# Substitutions in a minibinder against CusR

The target was the transcriptional regulatory protein CusR from Botrimarina.

Target sequence: MTLIAPTADAPAKLYGGEAPAKSSRPKRRRRPPSRGRLLWVDDDANVTAAMTRRFRRKGYEVVPASDGMQGYWLAVTRKPDLIITDLRMPRWEGRDLLECLLHNSATMGVPLIVVSGYITPEERRRLERMGVAAAFDKPVEWRTLLTTVRDLLHNNPAGLHNNPA

Starting binder: SELEELKELLEQAYSLIDFFLKNEGLSDEDKKEAKEEFDKFIKEFNEKYENGTIDVEEEYKKLKKLVKKFSLATK

In silico complex, binder last:
């Protein structure tokens, strides 16, 4: 076992490779143009795998995350165009994730969709006041979710969605 | 495994401090504090790992607090 004690200047070479390079931008033409990068945060790997396949068939790039900490990390490092998240996840609840994303200038302009188990009317009002762009109970109807994603990605990112949900 | 979880936690810590130090929405004072607190987290993480006293859930909670603090300090 080889966890290496890092120093303040120790790069990710601790993991047997080059640091995840901040300057390792993909070259031109690293991937075909996509309709947008979606971050999907859900602790259910079957849900994320199924939704990843469906959205990719529609031309989206999908980045999956399995908990709120990973979700936040990928939101700030992968810079998605839209985030879809569950509220109930182990370790870092979706409410903490929402608060961090909505307070952070690097992520606060990114549309957020909540897809979760039963969302009470009170929770729905709270989500709307926080600025969540749409909220759906699980299971979400695929065509409805796809239409919402398309609409949010075509609208001005600085503008509020005029009819969330 | 617990080892894989610990490795991922360290990767997240390094990635997130790098993000915060480059984030123009965080003041120079807050960047200095973030560097100090993340360096302390990493030092204590490694000490507990070497001593055999590390608890992955406790370390996750500590990292979560740091990330939330500096995420909310970002403008």
């Amino acid at each position: 076992m080889t966890l290496i004690a890092p120093t303040a200047d120790a790069p990710a070479k601790l993991y047997g490779g080059e640091a995840p390079a901040k300057s390792s931008r993909p070259k031109r033409r690293r991937r075909p143009p996509s309709r947008g990068r979606l971050l999907w945060v859900d602790d259910d790997a079957n849900v994320t795998a199924a939704m990843t396949r469906r959205f990719r068939r529609k031309g989206y790039e999908v980045v999956p995350a399995s908990d709120g900490m990973q979700g936040y990390w990928l939101a700030v490092t992968r810079k998605p165009d839209l985030i879809i998240t569950d509220l109930r996840m182990p370790r870092w609840e979706g409410r903490d994730l929402l608060e961090c994303l909505l307070h952070n200038s690097a992520t606060m302009g990114v549309p957020l969709i909540v897809v979760s188990g039963y969302i009470t009317p009170e929770e729905r009002r709270r989500l709307e006041r926080m600025g969540v762009a749409a909220a759906f109970d699980k299971p979400v109807e695929w065509r409805t979710l796809l239409t919402t994603v398309r609409d949010l990605l075509h609208n001005n990112p600085a503008g509020l969605h005029n009819n969330p949900a | 495994s617990e080892l894989e979880e610990l490795k991922e936690l360290l990767e997240q810590a390094y990635s997130l401090i790098d993000f915060f130090l480059k984030n123009e929405g965080l003041s120079d004072e807050d960047k200095k504090e973030a560097k100090e607190e993340f360096d302390k987290f990493i030092k204590e993480f490694n000490e507990k790992y070497e001593n055999g006293t590390i608890d992955v859930e406790e370390e996750y909670k500590k990292l979560k607090k740091l990330v939330k603090k500096f995420s909310l300090a970002t403008k």

Every structure and outcome here came from computational prediction, and none was confirmed by experiment.

## Histidine in place of Asn46, isoleucine in place of Leu72

In the starting binder, the first parent, Asn46 grazed the target's Ile4, while Leu72 rested against its Glu99 and His103. Once these substitutions were introduced, the mutant was predicted to bind far more weakly. It had no reliable placement on the target, so neither change could be singled out, and both were dropped.

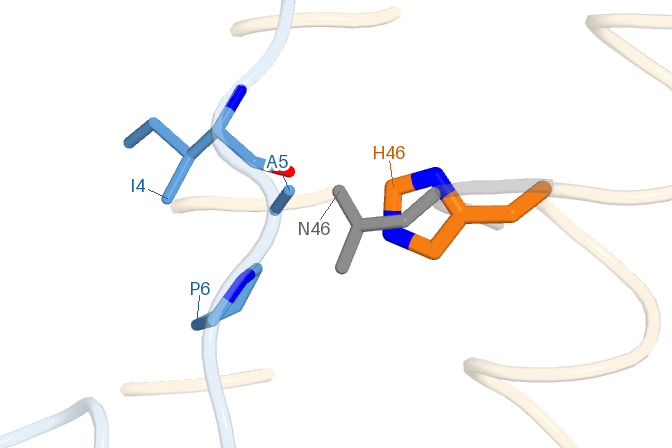
Histidine (orange) in place of Asn46 (gray), with target Ile4, Ala5 and Pro6 (blue). Here and below, any dashes link polar atoms that lie close in one sampled model; the text counts only contacts that most of the models share.

## Glutamine in place of both Phe19 and Glu57

The binder's Phe19 packed against target Val76 and Ala106, and Glu57 formed a salt bridge with target Arg91. Predicted binding moved sharply downward, with no dependable docking. Losing a hydrophobic contact, a charge pair or both may have been responsible. The parent was kept.

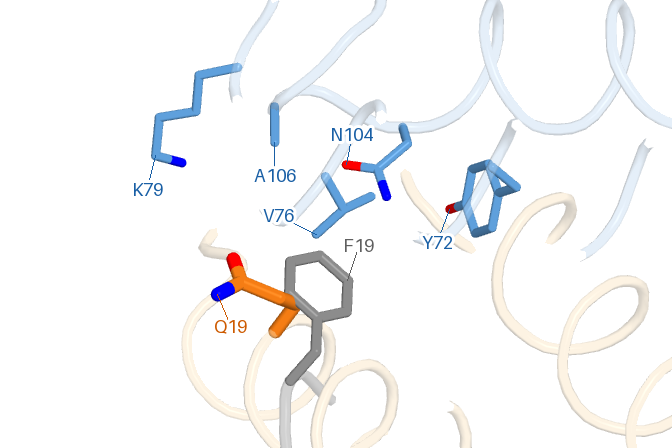
Glutamine in place of Phe19, with target Val76 and Ala106.

## Glutamate in place of Lys7, alanine in place of Val67

The binder's Lys7 lay against target Leu3 and Tyr15, with a backbone hydrogen bond to the latter. Val67 contacted target Met69, Tyr72 and Trp92. Following the substitutions, modelled binding was greatly reduced, and the mutant was discarded. Its position was uncertain, but alanine may have underfilled a hydrophobic patch, or the charge reversal may have been costly.

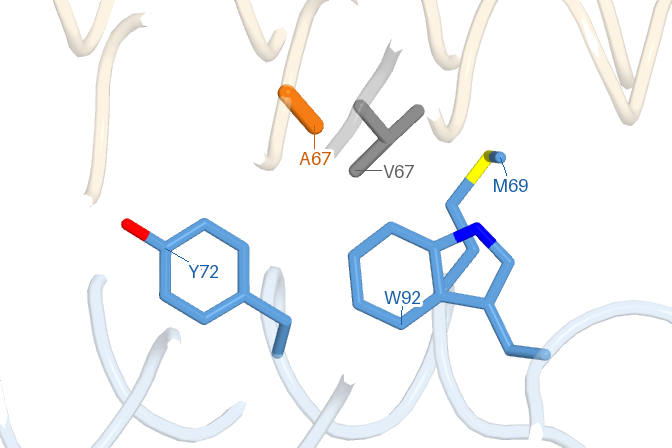
Alanine in place of Val67, with target Met69, Tyr72 and Trp92.

## Asparagine in place of both Glu8 and Glu57

The binder's Glu8 hydrogen-bonded to target Gln70, and Glu57 paired with target Arg91. With two asparagines, the mutant became a weaker binder in the prediction and was set aside. No convincing complex emerged. Shorter, neutral side chains may have served this arginine-bearing surface poorly.

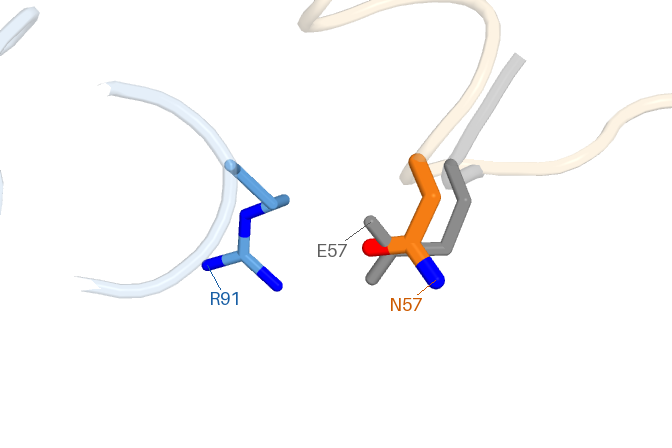
Asparagine in place of Glu57, with target Arg91.

## Glutamate in place of Leu3, isoleucine in place of Val67

The binder's Leu3 touched the target's own Leu3, and Val67 sat against target Met69, Tyr72 and Trp92. Computed binding moved steeply upward, making this mutant the parent.

Glu3 only brushed target Leu14, while Ile67 retained Met69 and Tyr72 but not Trp92. The binder's Leu10 also gained target Leu14, and Tyr60 gained packing and a hydrogen bond with target Asp67. Isoleucine's extra carbon may have improved the hydrophobic fit, consistent with the alanine result, although Glu3 could also have contributed.

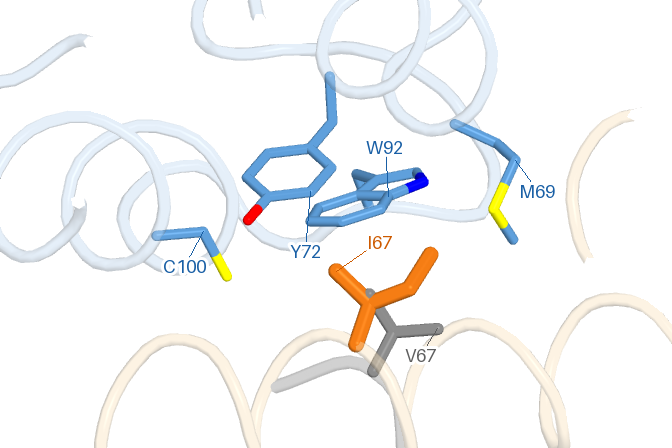
Isoleucine in place of Val67, with target Met69, Tyr72 and Trp92.

## Tryptophan in place of Phe19, lysine in place of Phe45

The parent's Phe19 contacted target Val76, Asn104 and Ala106, and Phe45 leaned on target Leu14. Following these changes, predicted binding was much reduced, so the parent stayed.

Trp19 kept the same partners, but Lys45 made no lasting contact. The binder shifted, gaining salt bridges to target Asp96 and Glu99 while losing Lys7's packing and Glu8's hydrogen bond. The larger ring, or a charge beside a leucine, may have displaced it.

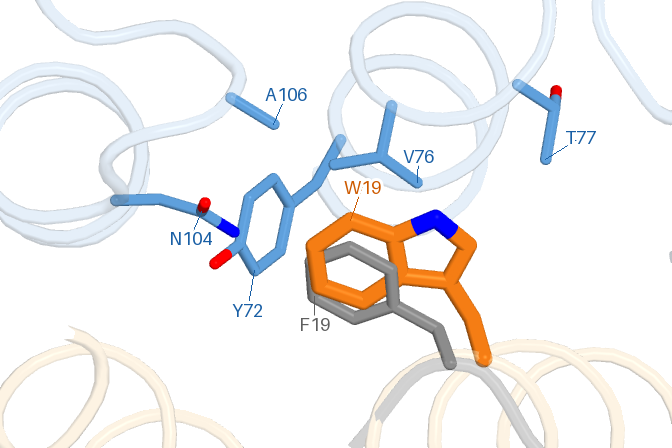
Tryptophan in place of Phe19, with target Val76, Asn104 and Ala106.

## Tryptophan in place of Leu16, tyrosine in place of Glu50

The binder's Leu16 packed against target Tyr72 and Trp73, whereas Glu50 had no stable partner. Once both aromatics were introduced, expected binding became far weaker, and neither was kept.

Trp16 touched the same rings, and Tyr50 skimmed target Ile4. The binder again shifted, gaining the same salt bridges and losing the same Lys7 and Glu8 contacts. Tryptophan may have been too bulky here.

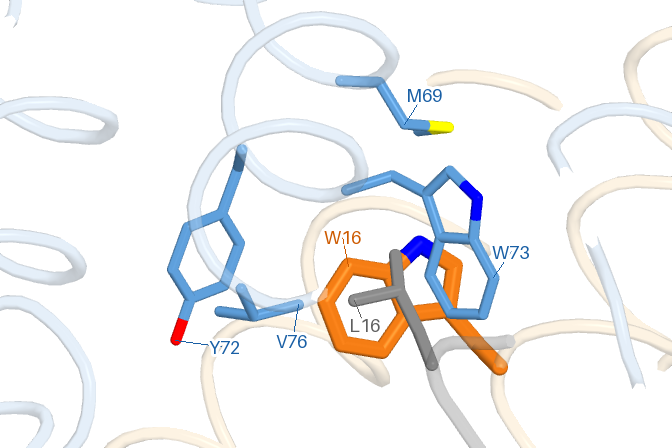
Tryptophan in place of Leu16, with target Tyr72 and Trp73.

## Valine in place of Glu11, glycine in place of Asn46

The binder's Glu11 lightly touched target Tyr15, and Asn46 rested on target Pro11. Modelled binding fell steeply, with no trustworthy docking, and the parent remained. Glycine and valine both favor helices less than glutamate does, so the pair may have destabilized the binder's first two helices.

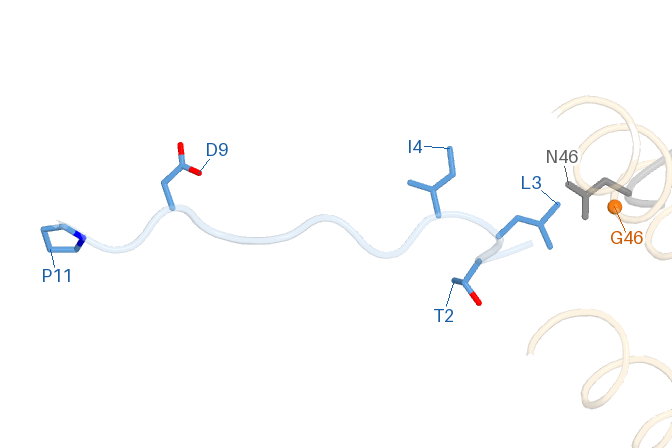
Glycine in place of Asn46, with target Asp9 and Pro11.

## Aspartate in place of Ser15, valine in place of Asn46

The binder's Ser15 packed against and hydrogen-bonded to target Trp73, while Asn46 met target Pro11. Following the substitutions, predicted binding was enhanced, and this mutant became the parent.

Asp15 kept both interactions and also reached target Thr77, while Val46 stayed on Pro11. A carboxylate is a good acceptor for tryptophan's ring NH, and valine suits proline's nonpolar ring, so either could have helped.

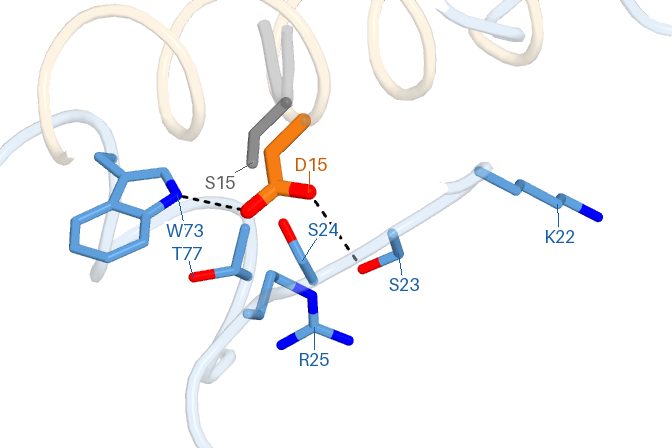
Aspartate in place of Ser15, with target Trp73 and Thr77.

## Leucine in place of Glu8, phenylalanine in place of Tyr49

The binder's Glu8 hydrogen-bonded to target Gln70 and lay against Trp73, and Tyr49 contacted target Leu14. With both changes, the mutant was predicted to bind neither more tightly nor more weakly, and it was not adopted.

Leu8 kept only Trp73, while Phe49 spanned target Pro11, Lys13 and Leu14. The binder's Phe20 gained target Tyr72, but Tyr60 lost a hydrogen bond to target Trp92. Added packing may have offset the lost polar contacts.

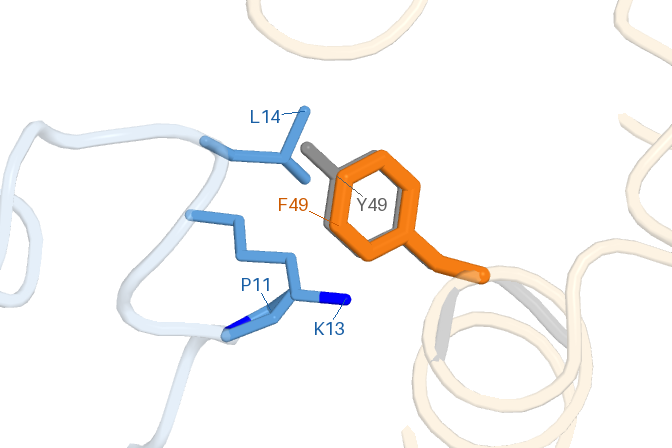
Phenylalanine in place of Tyr49, with target Pro11, Lys13 and Leu14.

## Lysine in place of Ile17, glutamine in place of Thr74

The binder's Ile17 had no consistent target contact, and Thr74 only grazed the target's His103, Asn104 and Ser105. Computed binding moved upward, and both substitutions were carried forward.

Lys17 also lacked a partner, but Gln74 hydrogen-bonded to target Asn104 and Ser105, including the serine's backbone. The binder's Asn23 also bonded to Ser105, Phe20 met target Tyr72, and Lys64 paired with target Asp96. Glutamine's longer reach plausibly suited this polar loop, though an indirect effect of Lys17 remained possible.

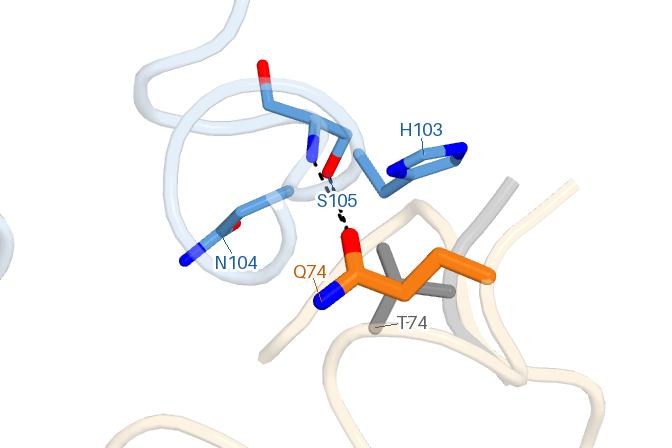
Glutamine in place of Thr74, with target His103, Asn104 and Ser105.

## Leucine in place of Glu8, asparagine in place of Lys75

The parent's Glu8 hydrogen-bonded to target Gln70 and touched Trp73, while Lys75 had no regular partner. Following the changes, predicted binding was essentially unaltered, and the parent stood.

Leu8 again retained only Trp73, and Asn75 remained unengaged. The Gln70 hydrogen bond therefore seemed dispensable when a nonpolar side chain could still cover the tryptophan.

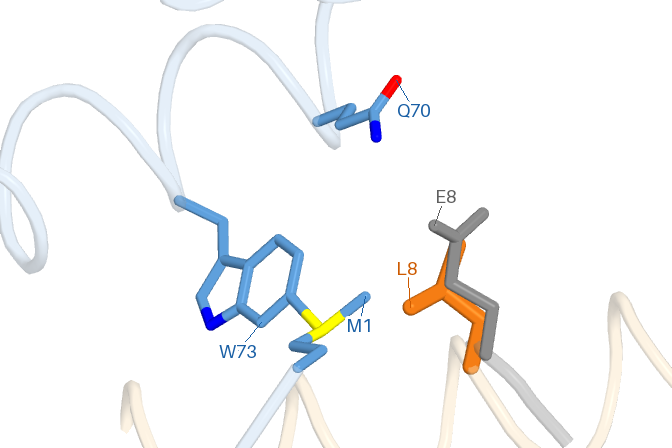
Leucine in place of Glu8, with target Gln70 and Trp73.

## Glutamine in place of Glu5, asparagine in place of Val46

The binder's Glu5 formed a salt bridge with target Arg91, and Val46 packed against target Pro11. Once substituted, the binder was expected to hold about as tightly as before, so neither change was kept.

Gln5 hydrogen-bonded to Arg91, perhaps compensating for the lost charge pair. Asn46 made no persistent contact, hinting that Asp15 had mattered more than Val46 in their shared gain.

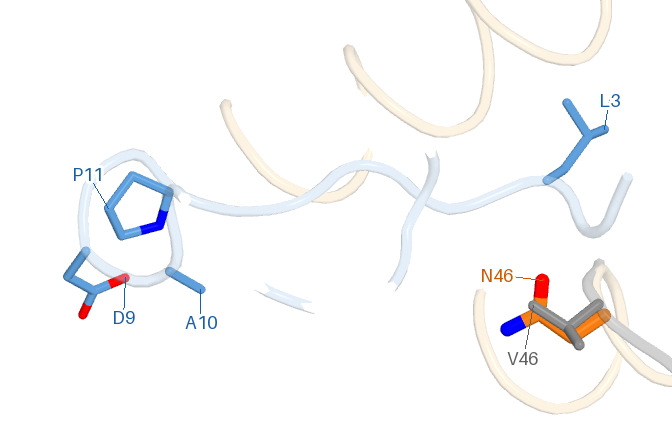
Asparagine in place of Val46, with target Ala10 and Pro11.

## Glutamine in place of Asp30, aspartate in place of Glu57

The binder's Asp30 had no steady partner, while Glu57 paired with target Arg91. Modelled binding showed no clear movement, and the parent was retained.

Gln30 stayed off the interface, and Asp57 preserved the salt bridge. Alongside the earlier glutamine and asparagine mutants, this suggested that charge mattered more than length at position 57, although each carried a second substitution.

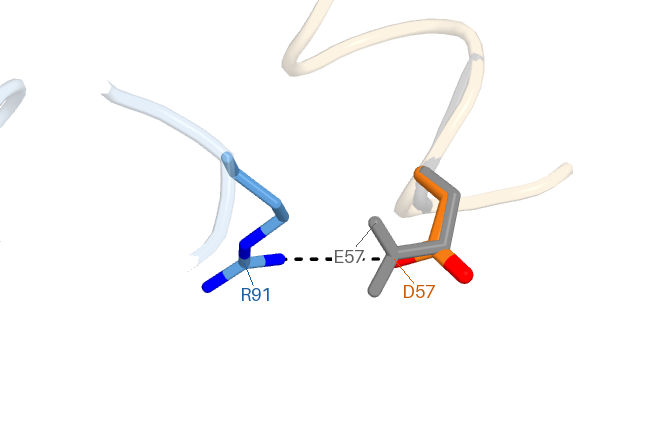
Aspartate in place of Glu57, with target Arg91 and the parent overlaid on the new pose.

## Isoleucine in place of Glu36, asparagine in place of Val46

The binder's Glu36 made no sustained target contact, and Val46 sat on target Pro11. Following these substitutions, computed binding was about the same, leaving the parent unchanged.

Ile36 found no partner, while Asn46 this time packed against Pro11. Either modest side chain apparently sufficed beside the proline.

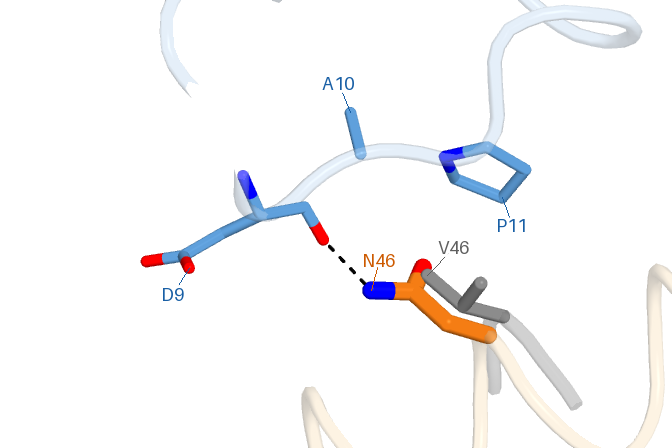
Asparagine in place of Val46, with target Asp9, Ala10 and Pro11.

## Glutamine in place of Glu5, aspartate in place of Glu57

Both binder glutamates formed salt bridges with target Arg91. With both replaced, predicted binding became neither tighter nor weaker, and the parent stayed.

Gln5 and Asp57 only skimmed the arginine, so close salt bridges appeared unnecessary. A nearby negative charge may have been enough, but the contacts did not settle this.

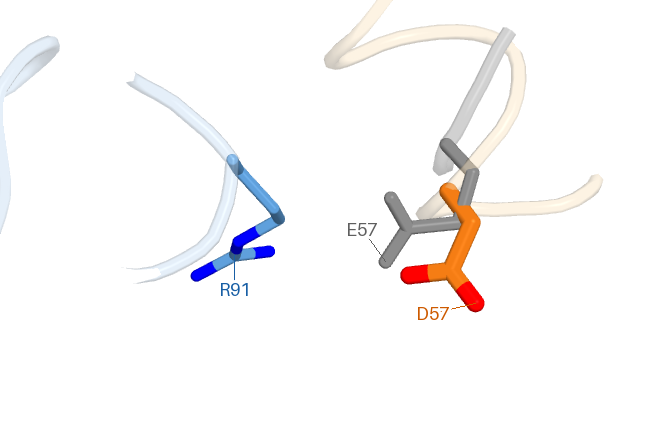
Aspartate in place of Glu57, with target Arg91.

## The final design and what the predictions favored

The best design carried Glu3, Asp15, Lys17, Val46, Ile67 and Gln74. It had a confidently modelled interface and was predicted to bind far better than the starting binder.

Final binder: SEEEELKELLEQAYDLKDFFLKNEGLSDEDKKEAKEEFDKFIKEFVEKYENGTIDVEEEYKKLKKLIKKFSLAQK

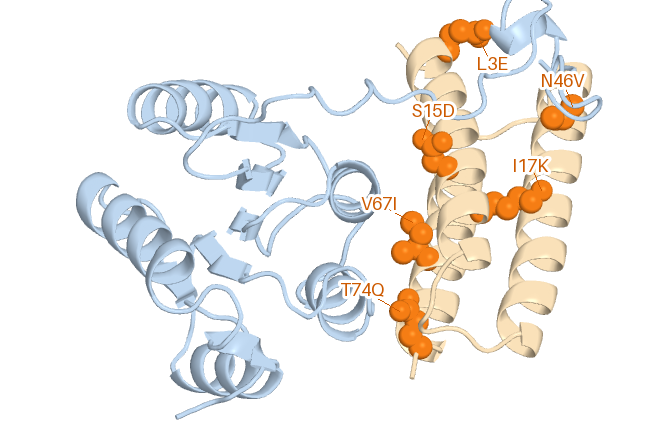
The final complex, with the target pale blue, the binder pale orange and the changed side chains as orange spheres.

The predictions favored a fitted hydrophobic center, with the binder's Leu16, Phe20, Leu63 and Ile67 against target Met69 and Tyr72, and Phe19 against target Val76. The binder's Leu10, Phe45 and an aromatic at position 49 covered target Leu14, while Tyr60 hydrogen-bonded to target Asp67 and Trp92.

Around this center, they favored an acceptor at binder position 15 for target Trp73 and a long amide at 74 for target Asn104 and Ser105. The best design also kept an acid at 57 near target Arg91, and lysines at 64 and 68 facing target Asp96. Binder positions 5, 8 and 46 allowed some latitude.

Because substitutions came in pairs, the warnings remained tentative. The predictions disfavored mutants with tryptophan at binder position 16 or 19, polar replacements for Phe19 or Phe45, alanine at 67, glycine or histidine at 46, or a neutral amide at 57.